# An antibody Fv against a P-II family nitrogen regulator

The surface this antibody covers runs along a helix of the target, a P-II family nitrogen regulator from the Bacteroidota/Chlorobiota group, and spreads onto the following loop and nearby strands. It mixes charged side chains with nonpolar ones. All structures and binding changes here are computed, and none has been measured in a laboratory.

Target sequence: MKEIKAFIRPNKVYDIVDKLKDAGFENITVSEAEGIGKFQDEKAFVSLMYSFTDSKIAKLEMVVKKKDVDSIVHIISEHGKTHEPGDGIIYVSDVERAYRVKTGLKNGF

Starting design: VH: QVQLVQSGAEVKKPGASVKVSCKASGYTFTDFIMHWVRQAPGQGLEWMGRIAPRTGEAKYAPRLQDRVTMTRDTSTSTVYMELSSLRSEDTAVYYCASGEYPMAYWGQGTTVTVSS VL: DVVMTQSPLSLPVTLGQPASISCKSSQSVELPLGLIFLNWFQQRPGQSPRRLIYQGSKRDPGVPDRFSGSGSGTDFTLKISRVEAEDVGVYYCLQILSYPYLFGQGTRLEIK

Predicted complex (target, then binder):
């Protein structure tokens, strides 16, 4: 299984969640976060301006089958992009083990 | 120009099954979840479940889970809802509904009458 | 399950007067960032339901501006600023946060 963690523009979240649910991906955790960071990199003049100053960020978290990752990333990118710096980032990582809180056992690996 | 066109009215006996179709046009069939909602005479709306046309995956209301099956045919842009072991309480108008945010578009309804 | 409770269930209104319909959920249908998972539907006599409001407050295309949705958390309201004869019907709220999706019981709006 894979975890998807997306940091996206707050005003794009409803549409992304709606499109993910339309595609059958309905187990989504949404949270509000604040992005902190500043720097001037001589090689990165444009995209960092919005990332540095945007105090509100939406965070989406999902645990999904490996085969579904490309579809989900596509949906988040297509419906989250504005073609401007600060559109966000999507991380994909392995889920080593998962447990049900109710039972604690047998639903992991 | 979006249309959801449902099959015609049905009269069934208790214990039988009914299969209602909903054909979508005017939008990309696999873009939206198809929901089914029913309404008994003089009663409110009851959500029955939904199917994702892209994958064929369905989820059902717990009250109906043992008796309802939803399928789709992407080649004809059609969703089917089958309800088995019919009872008089299943007499209702059955609607399909789809579209973004969801249920933007509704079918015309299919009357199913279950009588002894 | 997120249960929806509407009030009143029957709403007689004089033409041209305002109407207000309450919808309360058993748990919040609002997530962070103002995400509201509540829609309103109208069903005129003999017709299919029609969505009026999505995201708690946004009107569908073609819905007159005399209809407005508001609320947050667990408490939501549909208002009609001046009731017209064509507004007769039953109004339903629907939570779309989690399955099973549940409608409110319906509010029947009638002209006195």

H: and L: mark the binder's heavy and light chains, and residues without a prefix belong to the target. Numbering is sequential along each chain. Each round is compared with the baseline, the best design so far.

## The light chain loops and CDR-H3

What is the expected affinity change for L:Phe37Tyr with L:Tyr99Leu? A large decrease. In the baseline, L:Phe37 of CDR-L1 rests against Tyr14 and Val17, while L:Tyr99 of CDR-L3 hydrogen-bonds to Glu26. The variant has no reliable pose. Either a hydroxyl on a nonpolar patch or the removal of a polar ring could be responsible, and the starting design stays.

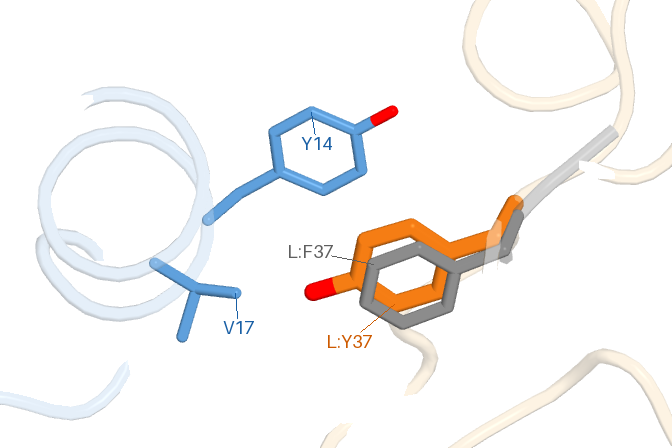
L:Phe37Tyr beside Tyr14 and Val17, with the old side chain gray, the new one orange and target residues blue. Throughout, dashed lines are the polar contacts of just the one model drawn; the text goes by what most predictions agree on, which may be fewer bonds.

How do H:Gly99Ile, H:Glu100Arg, H:Tyr101Ile and L:Pro32Arg affect binding? Predicted affinity decreases. The arginines form salt bridges, H:Arg100 with Asp18 and L:Arg32 with Glu32, while H:Ile99 makes no lasting contact. However, the bridge from H:Glu100 to Lys19 goes, as does the hydrogen bond from H:Tyr101 to Asp15. The new charge pairs apparently do not cover the costs, so the baseline stands.

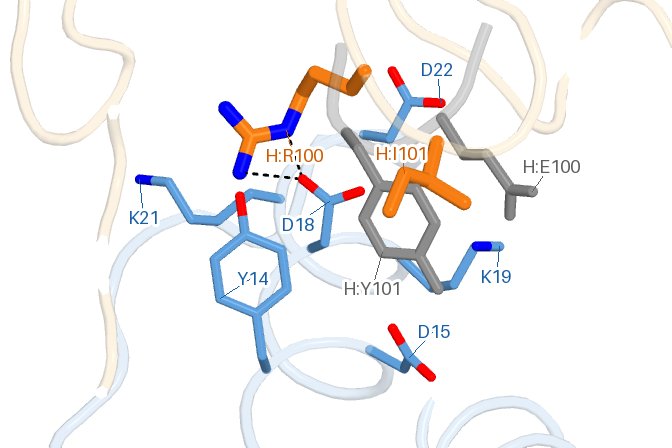
H:Tyr101Ile and H:Glu100Arg near Tyr14, Asp15, Asp18 and Lys19, with the old binder laid onto the new pose.

Is the set H:Phe32Tyr, H:Arg54Tyr, H:Glu57Asp and L:Pro32Val positive, negative or null for predicted affinity? Positive, most likely. L:Pro32 only grazed the target, whereas valine settles against Val30 and Ser31 on a strand. H:Tyr32 remains peripheral, and H:Tyr54 and H:Asp57 make no sustained contact. The added packing is a plausible cause, though it is not isolated. All four substitutions enter the baseline.

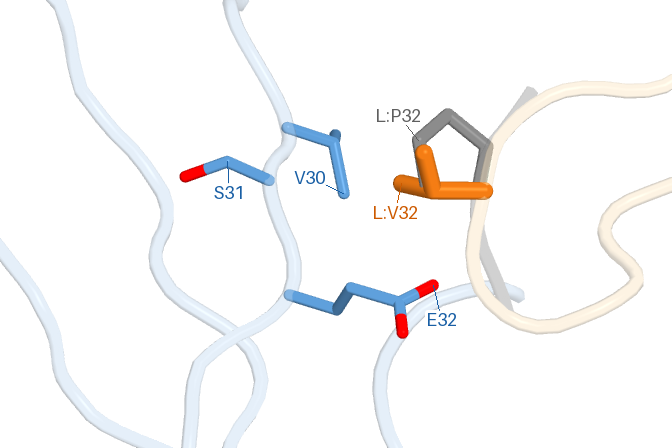
L:Pro32Val beside Val30, Ser31 and Glu32.

What change is expected from L:Ile36Phe with L:Tyr101Phe? A steep drop in affinity, with no dependable pose. L:Ile36 hydrogen-bonded to Tyr14 through its backbone, and L:Tyr101 only brushed Lys21. These contacts do not explain so large a loss, though altered loop shape might. Neither substitution is kept.

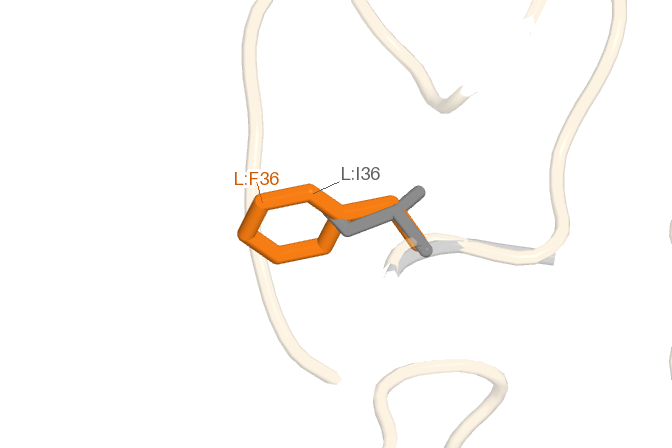
L:Ile36Phe, with no target residue close enough to be drawn.

## Along the helix and the following loop

What effect do H:Ile33Ala and H:Pro102Gly have? Modelled affinity increases greatly. Alanine in CDR-H1 still lies against Asp22, and H:Gly102 now skims Asp18. In CDR-H2, H:Ala52 gains packing on Ala23, and H:Tyr54 on Ala23 and Phe25. H:Glu100 loses both its bridge to Lys19 and its unfavorable closeness to Asp18. Less bulk and a more flexible CDR-H3 may let the heavy chain seat better. Both substitutions carry forward.

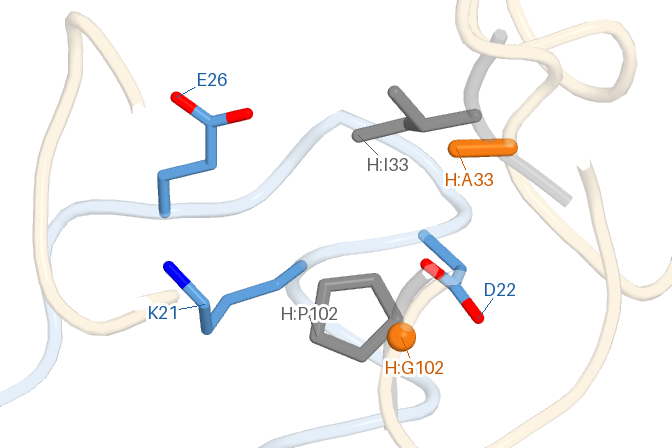
H:Ile33Ala and H:Pro102Gly, with Lys21, Asp22 and Glu26.

How does H:Asp31Tyr with H:Tyr101Trp rate? Negative for predicted affinity. H:Tyr31 is as marginal as the aspartate was. Tryptophan keeps the hydrogen bonds to Asp15 and Asp18 but no longer packs against Asp15. Farther off, L:Leu33 leaves Ala58, and L:Tyr99 loses its bond to Glu26. The larger ring may shift the fit, and the baseline is unchanged.

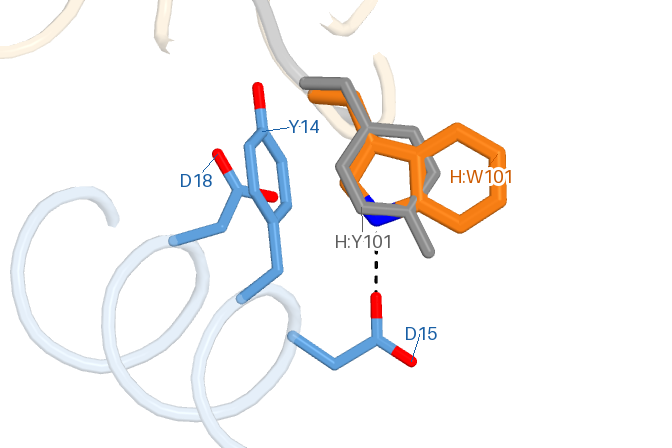
H:Tyr101Trp beside Tyr14, Asp15 and Asp18.

What is the expected affinity change for H:Ala33His, L:Leu33Tyr, L:Leu35Asn and L:Phe37Tyr together? A large decrease, and no trustworthy pose emerges. The three CDR-L1 residues covered Glu32, Ala58, Val13, Tyr14 and Val17. Each becomes more polar, while histidine adds bulk beside Asp22. Any of these changes could hurt, and all are dropped.

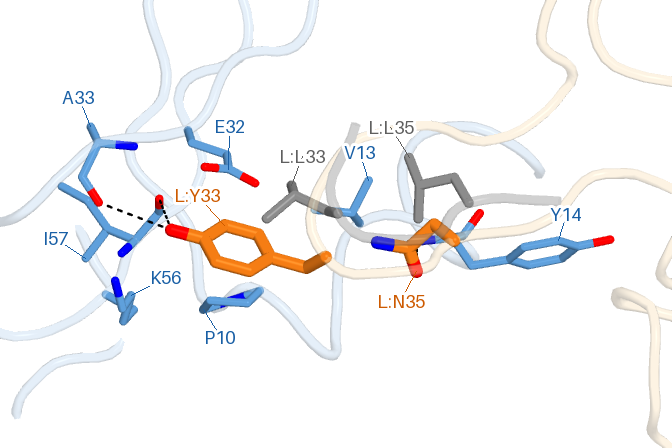
L:Leu33Tyr and L:Leu35Asn near Pro10, Val13, Tyr14 and Glu32.

How do H:Tyr54Gly and L:Phe37His affect the interaction? Computed affinity decreases. H:Tyr54 lay against Ala23 and Phe25 and hydrogen-bonded to Ser71. Glycine does none of this, and neighboring H:Thr55 also lets go of Ala23 and Phe25. The smaller, more polar L:His37 merely grazes Tyr14 and Val17. Both sites lose packing, which probably explains the result, and the baseline holds.

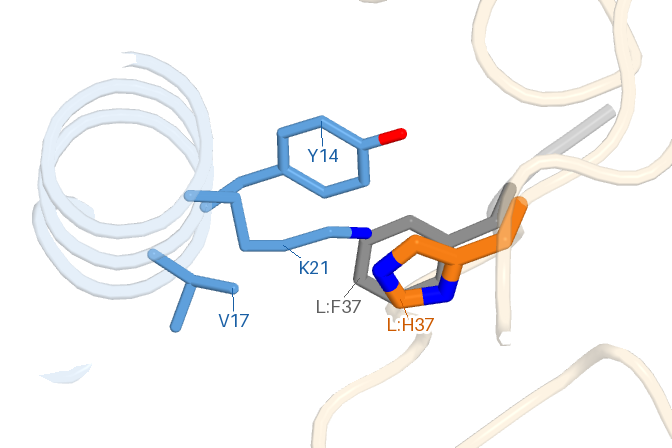
L:Phe37His with Tyr14, Val17 and Lys21.

Is H:Ala33Arg with L:Leu35Ile positive, negative or null? Negative, by prediction. Arginine forms salt bridges with Asp18 and Asp22, but it comes near the like charge of Lys21, and H:Tyr54 loses Phe25 and Ser71. L:Ile35 covers Val13 and Tyr14 as leucine did. A long side chain at H:33 may unseat CDR-H2 despite its charge pairing. The pair is set aside.

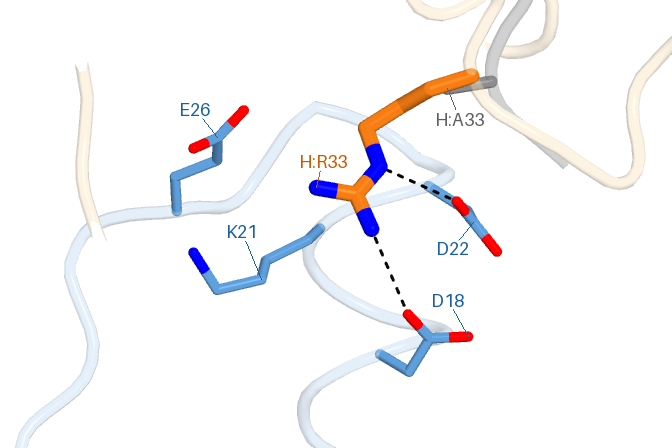
H:Ala33Arg among Asp18, Lys21, Asp22 and Glu26.

## CDR-L1 and the edges of the site

What should we expect from L:Leu33Asn with L:Phe37Ile? A large decrease in predicted affinity. Asparagine trades packing on Glu32 and Ala58 for a hydrogen bond to the backbone of Pro10. L:Ile37 reaches Tyr14 but not Val17. Between them, L:Leu35 loses Val13, and L:Ile36 loses its backbone bond to Tyr14. The loop seems to need its nonpolar bulk, and neither substitution is retained.

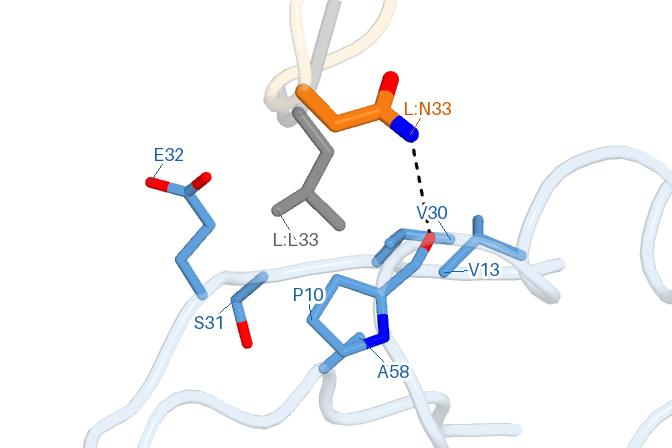
L:Leu33Asn near Pro10, Val13, Glu32 and Ala58.

What effect do L:Leu33Phe and L:Ile96Val have? Predicted affinity increases. Phenylalanine keeps Glu32 and Ala58 and extends to Pro10 and Val13, while valine, like isoleucine, hardly meets Tyr14 and Lys21. At Glu26, a salt bridge from H:Lys59 appears as the hydrogen bond from L:Tyr99 disappears. H:Asp57 and H:Glu100 also approach like charges. Broader nonpolar coverage is the likeliest source of the gain, and both substitutions join the baseline.

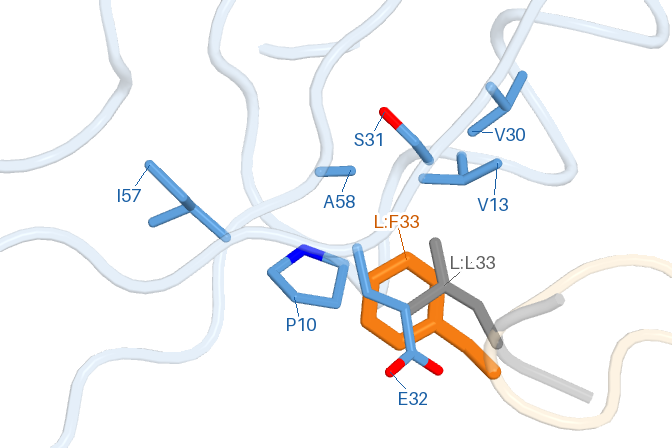
L:Leu33Phe among Pro10, Val13, Glu32 and Ala58.

How does H:Ala33His with L:Gln55Ile rate? Strongly negative for modelled affinity, with no credible pose. H:Ala33 sat against Asp22, and L:Gln55 of CDR-L2 against Tyr14. Both variants carrying H:His33 fare badly, which suggests crowding, but each has other substitutions too. The baseline stays.

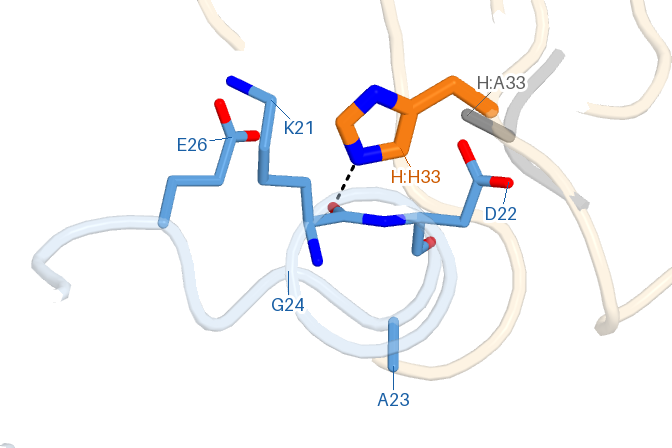
H:Ala33His near Lys21, Asp22, Ala23, Gly24 and Glu26.

What is the expected affinity change for H:Asp57Ser with L:Val96Ser? A decrease. H:Ser57 removes a like charge near Glu26, and L:Ser96 gains a backbone hydrogen bond to Lys21. Yet H:Lys59 loses its bridge to Glu26. That loss may matter, but the contacts give no clear explanation. The pair is not adopted.

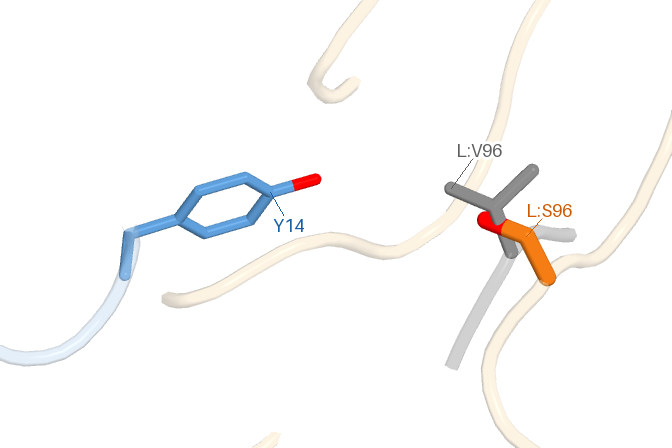
L:Val96Ser with Tyr14.

## The helix aspartates and their neighbors

How do H:Tyr32Arg and H:Tyr101Leu affect binding? Computed affinity decreases. H:Arg32 turns a glancing contact into salt bridges with Asp18 and Asp22, although it sits near Lys19. H:Leu101 keeps Tyr14 and Asp18 but gives up both packing and hydrogen bonding with Asp15. Added bridges again appear not to compensate, and the baseline remains.

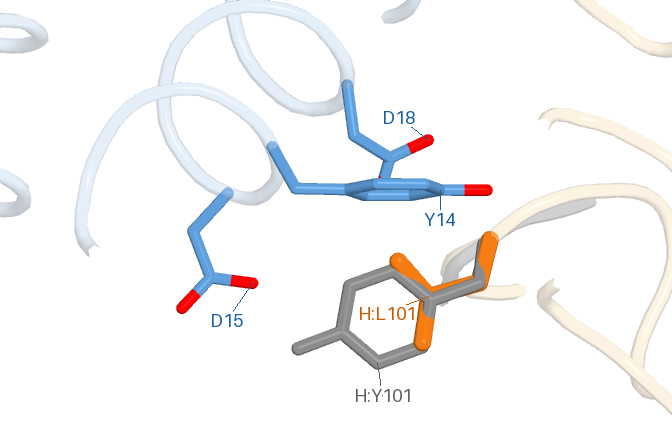
H:Tyr101Leu beside Tyr14, Asp15 and Asp18.

Is the set H:Thr55Ile, H:Glu100His, H:Tyr101Phe and L:Val32Ile positive, negative or null for predicted affinity? Negative, most likely. H:His100 removes a like charge near Asp15, and L:Ile32 adds packing on Ser31. H:Phe101 preserves the ring's packing but cannot hydrogen-bond to Asp15. H:Ile55 lies against Gly24 and Phe25 but lacks threonine's bond to the Ala23 backbone. The two missing hydroxyls plausibly account for the decline, and none of the set is kept.

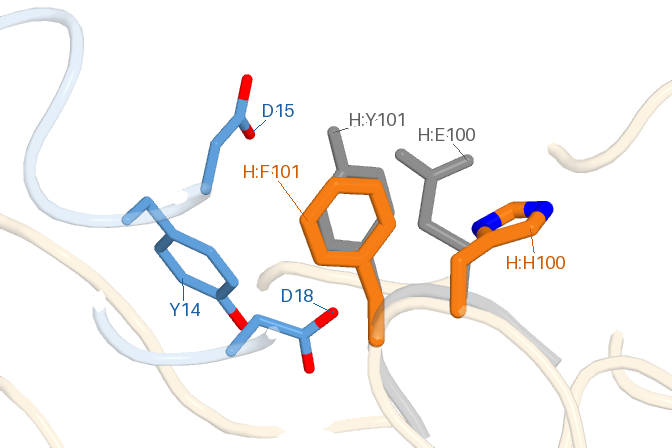
H:Tyr101Phe and H:Glu100His beside Tyr14, Asp15 and Asp18.

## The interface as a whole

The best design is the baseline set in round 11, with a confidently modelled interface and far better predicted binding than the start. It carries H:Phe32Tyr, H:Ile33Ala, H:Arg54Tyr, H:Glu57Asp, H:Pro102Gly, L:Pro32Val, L:Leu33Phe and L:Ile96Val.

Final design: VH: QVQLVQSGAEVKKPGASVKVSCKASGYTFTDYAMHWVRQAPGQGLEWMGRIAPYTGDAKYAPRLQDRVTMTRDTSTSTVYMELSSLRSEDTAVYYCASGEYGMAYWGQGTTVTVSS VL: DVVMTQSPLSLPVTLGQPASISCKSSQSVELVFGLIFLNWFQQRPGQSPRRLIYQGSKRDPGVPDRFSGSGSGTDFTLKISRVEAEDVGVYYCLQVLSYPYLFGQGTRLEIK

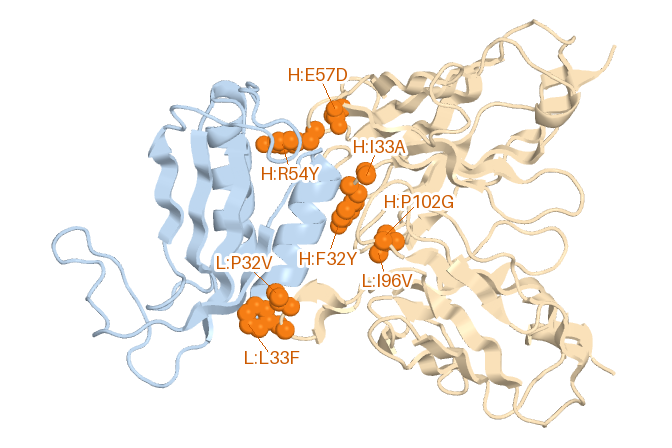
The whole final complex, with the target pale blue, the binder pale orange and side chains that differ from the start as orange spheres.

What does this target want from a binder? Substitutions always came in groups, so preferences at single positions are inferences. The predictions favor a nonpolar CDR-L1, with L:Val32 on Val30, L:Phe33 spanning Pro10, Val13, Glu32 and Ala58, and L:Leu35 and L:Phe37 covering Val13, Tyr14 and Val17.

On the heavy chain, they favor a small residue at H:33 against Asp22, together with glycine at H:102. Tyrosine suits H:101, where its ring lies along the helix and its hydroxyl can reach Asp15. H:Tyr54 and H:Thr55 supply packing and a hydrogen bond around Ala23 and Phe25, while H:Arg50 and H:Lys59 pair with Glu26.

The predictions argue against polar replacements for CDR-L1's packing residues, bulk at H:33 and replacing H:Tyr101. They also caution against trading fit for charge, since every variant that gains an arginine bridge to Asp18 has lower predicted affinity than its baseline.